Side-chain swaps in a nanobody directed at a Trachymyrmex protein

The target was the 52 kDa repressor of the inhibitor of the protein kinase from Trachymyrmex.

Target sequence, possibly a single domain: MSKGGFSCVMCKNISGRNAGIKFFRFPKDPEMSKLWLKSCNRMIDRTTEELYKNYRICSDHFNENMYLNDLKTRLLPAAIPNAT

Starting nanobody, numbered sequentially like the target: QWQLVESGGGLVQAGGSLRLSCTASGFTVSTNVIGWYRQTAGNEREWVAFILSDGRTRYADSVKGRFTISRDNAKNTVYLQMNSLKPEDTAVYYCAAYKVGDEPNSVDFTSYWGQGTPVTVSS

Predicted starting complex, target first:
Amino acid sequence: MSKGGFSCVMCKNISGRNAGIKFFRFPKDPEMSKLWLKSCNRMIDRTTEELYKNYRICSDHFNENMYLNDLKTRLLPAAIPNAT
Amino acid sequence: QWQLVESGGGLVQAGGSLRLSCTASGFTVSTNVIGWYRQTAGNEREWVAFILSDGRTRYADSVKGRFTISRDNAKNTVYLQMNSLKPEDTAVYYCAAYKVGDEPNSVDFTSYWGQGTPVTVSS
């Protein structure tokens, strides 16, 4: 297997370093993926599929009301990360 | 097969009220995330409200305080009570159900949609 771990595209957080921080894949849906990409405020020249496969945004970038559960392990279908 | 049927749309004057219904078959509304969306011609669907499996609710800012989502588990039906309606609430309203997957930290769902129920709010 490849090395473990992945990083947040919007900040310096890396999986496994900060307990309690969760990491979410970009949506497969092209319109939602575009909205997430817009929130990143940077040019990322990747397809929707590449974003889904390789890019993540961590839980620090979502409002509390965007979660399905208190453990922050699942987001609402309409969740969009906060713009920086 | 998972199916959703919306009803209750119609014409109403501004300031009025309307209750939409979404009856589910093939699955149980109380064990899934159910939501209402709306769409105007030429625009993307926008979310309006969600009811979570534990009964907690979420609302878009544009409807908070005016709309209430609820469910009746015995009838396997989710409702959207719309009060203080405005002309800008004019749209086709869609009920959606989301099958939550087993993988944690996922935003991807299998979504199921009804046919839509049109609402017109006249001034």
């Amino acid at each position: 297997m490849s090395k473990g771990g992945f990083s947040c595209v919007m900040c310096k957080n890396i999986s496994g370093r900060n307990a309690g921080i969760k990491f979410f894949r970009f949506p497969k849906d092209p319109e939602m993926s575009k909205l997430w990409l817009k929130s990143c405020n940077r040019m990322i020249d990747r397809t929707t599929e590449e974003l889904y496969k390789n890019y993540r945004i961590c839980s620090d970038h979502f409002n509390e009301n965007m979660y399905l559960n208190d453990l922050k392990t699942r987001l609402l279908p309409a969740a969009i990360p906060n713009a920086t | 097969q998972w199916q959703l049927v919306e009803s209750g749309g119609g014409l109403v004057q501004a300031g009025g009220s309307l209750r939409l219904s979404c009856t589910a078959s093939g699955f149980t509304v109380s064990t899934n995330v159910i939501g209402w969306y709306r769409q105007t011609a030429g625009n993307e669907r926008e979310w309006v409200a969600f009811i979570l499996s534990d009964g907690r609710t979420r609302y878009a800012d544009s409807v908070k305080g005016r709309f209430t989502i609820s469910r009746d588990n015995a009838k396997n039906t989710v409702y959207l009570q719309m009060n203080s309606l405005k002309p800008e609430d004019t749209a086709v309203y869609y009920c959606a159900a989301y099958k939550v997957g087993d993988e944690p930290n996922s935003v991807d769902f299998t979504s199921y949609w009804g046919q839509g129920t049109p609402v017109t709010v006249s001034s």

All structures, and all effects on binding, were computed rather than measured.

1. The first step swapped Asn105 to Asp and Val107 to Pro in CDR3, and predicted binding was improved. Asn105 had lain against target Phe24 and Thr73, whereas Asp105 formed salt bridges with target strand residues Arg25 and Arg56. Pro107 kept valine's contacts with target Pro27 and Trp36 and exchanged Leu75 for Arg25 and Phe26. Either charge pairing or a stiffer loop may have helped, and both swaps entered the working design.

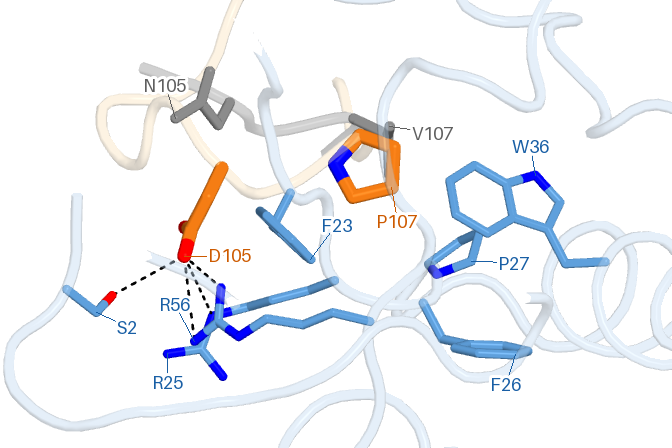
Asn105 to Asp and Val107 to Pro, with old side chains gray, new ones orange, and target residues, including Arg25, Trp36 and Arg56, blue. Here and below, any dashes link polar atoms that lie close in one sampled model; the description keeps to bonds found in a majority of the models.

2. Swapping Pro107 to Trp made predicted affinity fall sharply. Proline had fitted against target Arg25, Phe26, Pro27 and Trp36, but the variant could not be placed reliably. The large indole probably did not fit this site.

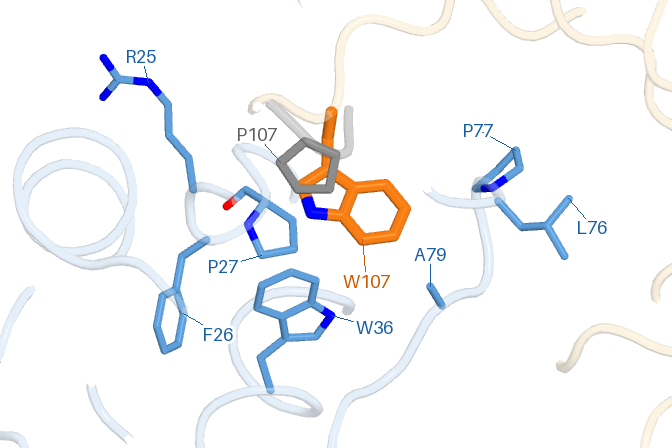
Pro107 to Trp, beside target Arg25, Phe26, Pro27 and Trp36.

3. Ser106 to Thr with Asp108 to Gly, both in CDR3, was far inferior by the score. Ser106 had only grazed target Arg25 and Tyr52, while Asp108 had hydrogen-bonded to the backbone of target Lys28 and Asp29. No dependable complex emerged. Glycine may have removed an anchor and loosened the loop, although this step did not separate the swaps.

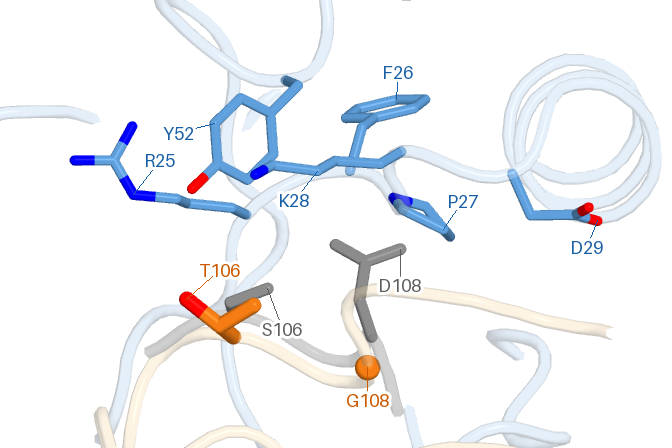
Ser106 to Thr and Asp108 to Gly, near target Arg25, Lys28, Asp29 and Tyr52.

4. In CDR2, Arg56 to Lys left predicted binding essentially unchanged. Both side chains formed a salt bridge with target Asp70, suggesting that either positive group could serve. The working design kept arginine.

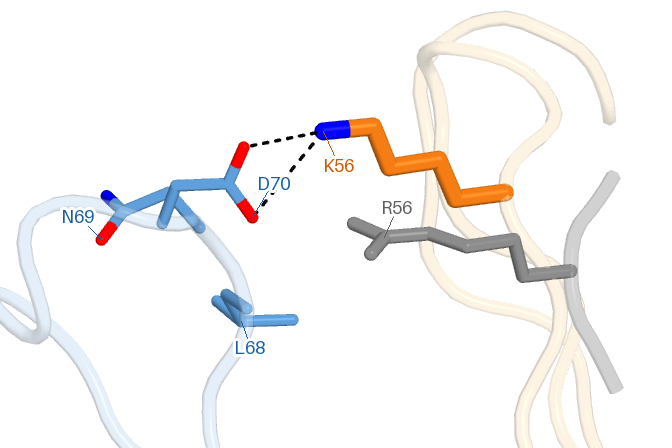
Binder Arg56 to Lys, with target Leu68, Asn69 and Asp70.

5. With Pro104 to Asp in CDR3, the nanobody was predicted to bind more weakly. Both residues merely brushed target Phe24, Thr73 and Arg74, so contacts did not explain the loss. Proline, which was retained, may have helped shape the loop.

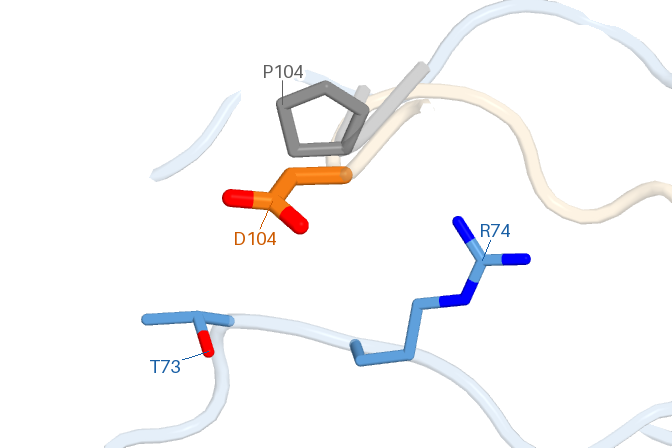
Pro104 to Asp, next to target Thr73 and Arg74.

6. Predicted binding was reduced when binder Arg56 to Lys was combined with Asp105 to Asn. Lysine still paired with target Asp70. Neutral Asn105 kept the backbone hydrogen bond to target Arg25 but lost the salt bridges to target Arg25 and Arg56. Because lysine alone had made little difference, the swap at 105 was the likelier cause.

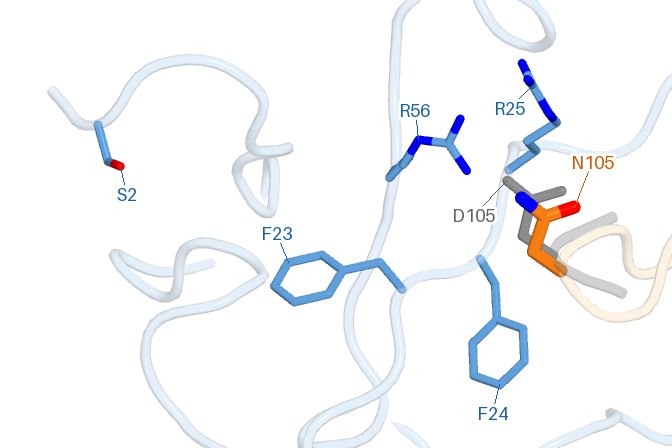
Asp105 to Asn, with target Phe24, Arg25 and Arg56.

7. Asp108 to Asn lowered predicted affinity. The amide still rested on target Pro27 and Lys28 and bonded to the Lys28 backbone, but the bond to the Asp29 backbone disappeared, and binder Phe109 left target Leu76. A carboxylate appeared better suited to this target loop, and aspartate stayed.

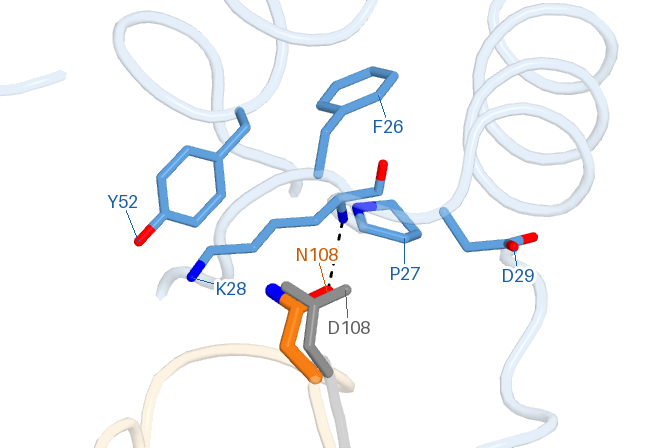
Asp108 to Asn, beside target Pro27, Lys28 and Asp29.

8. Phe50 to Met in CDR2, together with Asp105 to Trp, greatly reduced predicted binding. The swaps removed an aromatic ring from target Pro77 and Ala78 and a negative charge from target Arg25 and Arg56. The variant had no trustworthy modelled placement, and neither swap could be blamed alone.

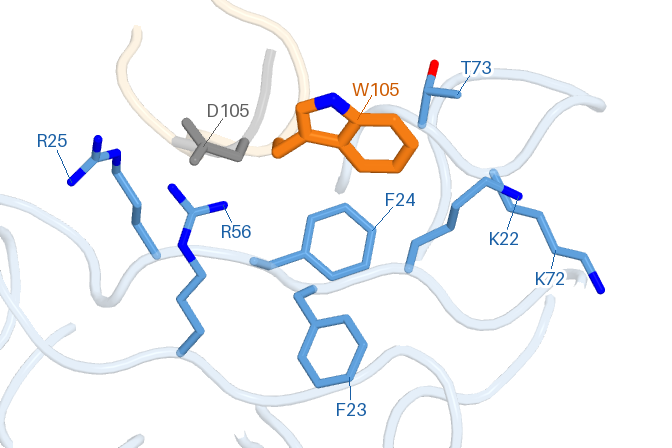
Asp105 to Trp, among target Lys22, Phe24, Arg25 and Thr73.

9. After Asp105 to Tyr, the nanobody was predicted to bind far more tightly. Tyrosine gave up the salt bridges but lay against target Lys22, Phe24 and Thr73, with backbone hydrogen bonds to both Arg25 and Thr73. Binder Asp102 and Ser106 gained hydrogen bonds to target Arg74 and Arg25, respectively, and Asp108 gained a salt bridge to target Lys28. An aromatic ring spanning the target's strand and loop was apparently worth more than charge pairing. Tyr105 was carried forward.

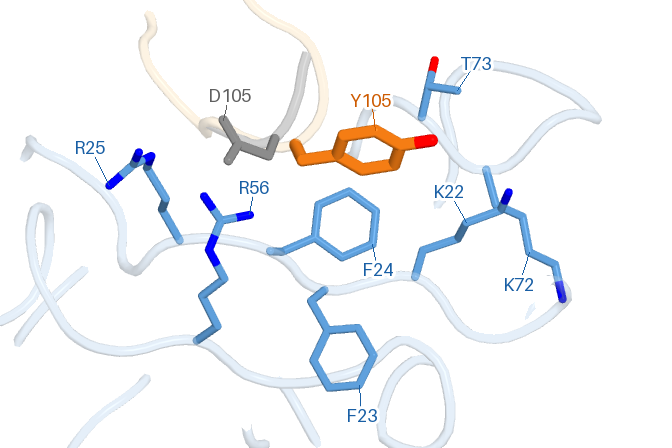
Asp105 to Tyr, among target Lys22, Phe24, Arg25 and Thr73.

10. Predicted affinity fell steeply with Arg58 to Ser in CDR2. Arginine had stretched across target Asn65 and Leu76 and hydrogen-bonded to the Tyr67 backbone. Serine offered only a bond to the Asn65 backbone and was probably too short to cover this loop.

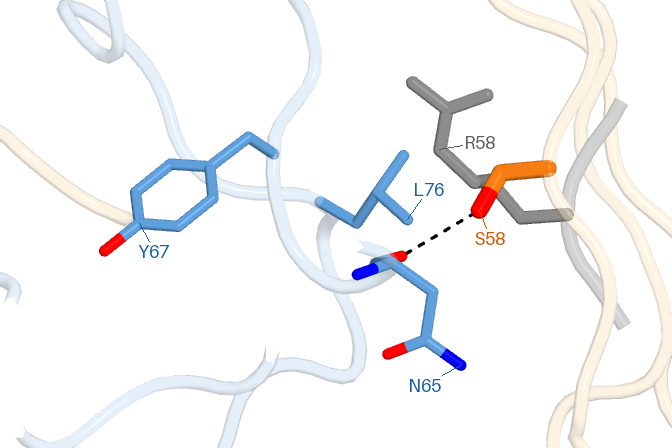
Arg58 to Ser, with target Asn65, Tyr67 and Leu76.

11. The CDR2 swap Leu52 to Lys proved far inferior by the score. Lysine preserved the contact with target Leu68 and also reached Leu76, but binder Arg58 lost its bond to target Tyr67, and binder Val33 parted from target Pro77. Placing a charge against these leucines likely carried a desolvation cost.

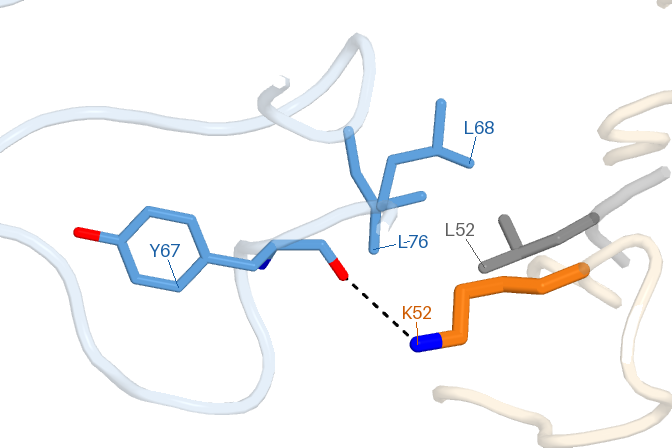
Leu52 to Lys, facing target Tyr67, Leu68 and Leu76.

12. Predicted affinity rose with Asp102 to Pro in CDR3. The backbone hydrogen bond to target Arg74 persisted, and binder Val100 now settled against that arginine. Proline restricts backbone rotation and may have held the loop in a suitable shape. It joined the working design.

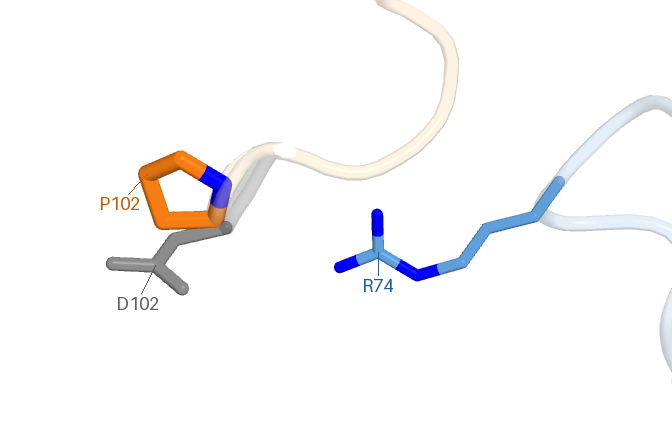
Asp102 to Pro, beside target Arg74.

13. Ser106 to Thr, this time alone, left predicted binding about the same. Threonine remained against target Tyr52 and replaced serine's hydrogen bond to target Arg25 with packing. This tolerance pointed to Gly108 as the problem in step 3, although the surrounding loop had since changed. Serine was kept.

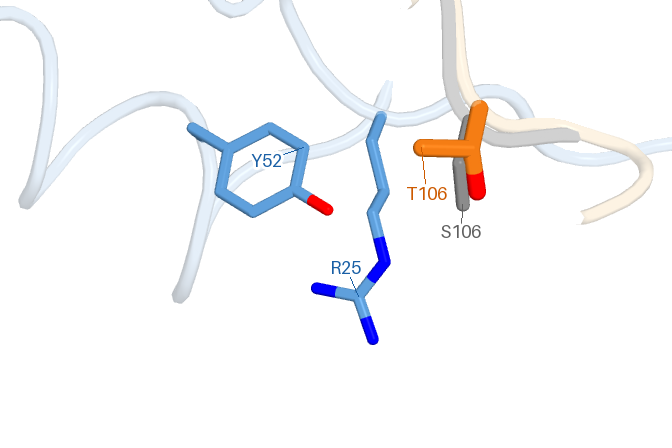
Ser106 to Thr, with target Arg25 and Tyr52.

14. A variant carrying Gly101 to Gln and Phe109 to Ile in CDR3 was predicted to bind much more weakly. Gln101 maintained the backbone bond to target Arg74, while Ile109 touched target Pro77 but no longer Leu76. Binder Ser106 also lost its hold on target Arg25 and Tyr52. Losing glycine's backbone freedom, the broad phenyl ring, or both could have been responsible.

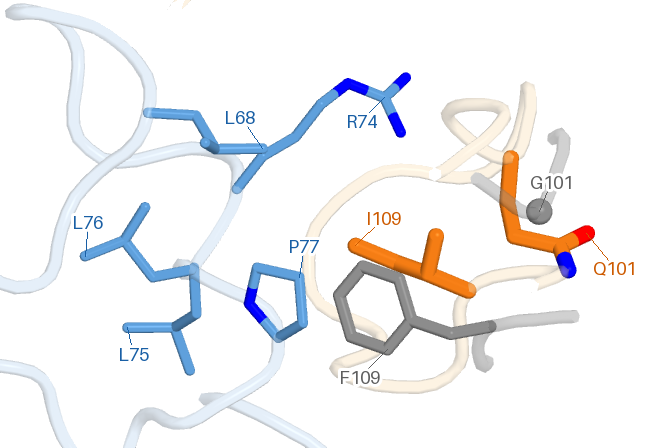
Gly101 to Gln and Phe109 to Ile, near target Arg74, Leu76 and Pro77.

15. Pro102 to Gln caused a large drop in predicted affinity. The backbone bond to target Arg74 survived, but binder Ser106 left target Tyr52, and Pro107 lost a backbone hydrogen bond with target Lys28. These remote changes supported the inference that Pro102 organized the loop.

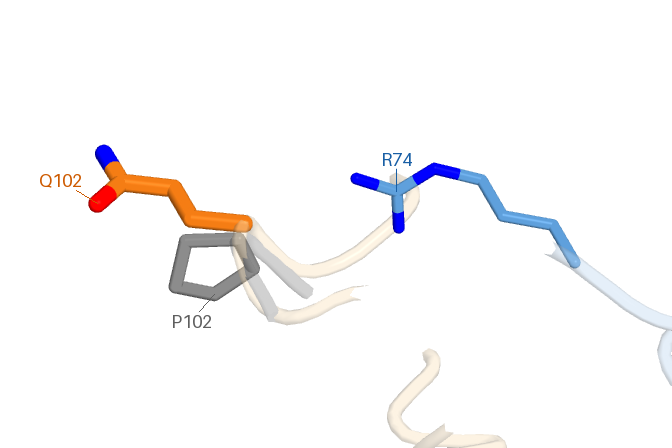
Pro102 to Gln, beside target Arg74.

16. When Tyr105 to Trp was paired with Phe109 to Tyr, predicted binding was greatly reduced. Both positions kept their contacts and added hydrogen bonds to the target backbone, at Lys72 and Leu75 respectively. Between them, however, Ser106 lost target Arg25 and Tyr52, and Pro107 lost its bond to target Lys28. One or both larger side chains may have displaced the intervening segment.

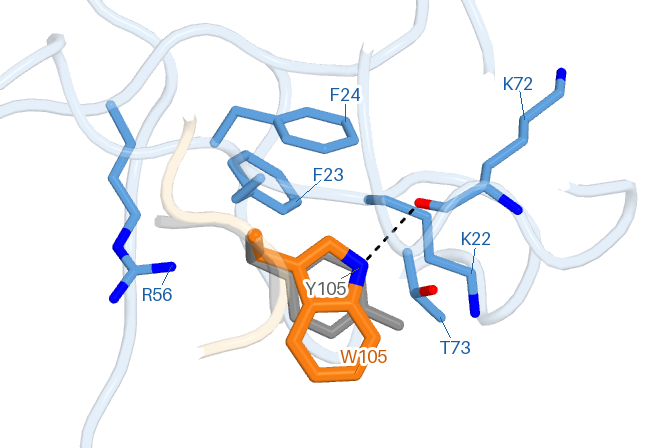
Tyr105 to Trp, with target Lys22, Phe24, Lys72 and Thr73.

The best design overall was the working design from step 12. It differed from the starting nanobody by Asp102 to Pro, Asn105 to Tyr and Val107 to Pro, and was predicted to bind far more tightly, with a confidently modelled interface.

Final sequence: QWQLVESGGGLVQAGGSLRLSCTASGFTVSTNVIGWYRQTAGNEREWVAFILSDGRTRYADSVKGRFTISRDNAKNTVYLQMNSLKPEDTAVYYCAAYKVGPEPYSPDFTSYWGQGTPVTVSS

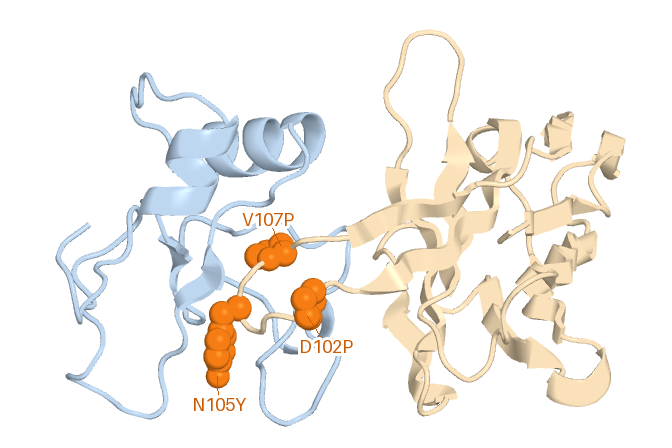
The final complex, with the target pale blue, the binder pale orange, and side chains that differ from the start as orange spheres.

The predictions favored a CDR3 that joined the target strand around Phe24 to the target loop around Arg74 through backbone hydrogen bonds and close packing. In the binder, they preferred tyrosine at 105, proline at 102 and 104, and aspartate at 108 beside target Lys28. Compact proline suited 107, and either serine or threonine served at 106. In CDR2 they favored nonpolar Leu52 against target Leu68 and long Arg58 across target Asn65 and Leu76, while position 56 accepted either arginine or lysine opposite target Asp70. Binder Phe50 and Phe109, which covered target Leu76 and Pro77, seemed worth preserving along with Gly101, although each was changed only in a paired swap.

The predictions argued against great bulk at 107, a positive charge at 52, a short side chain at 58 and a neutral one at 108. They also disfavored added hydrogen bonds that came at the expense of the contacts made by binder residues 106 and 107.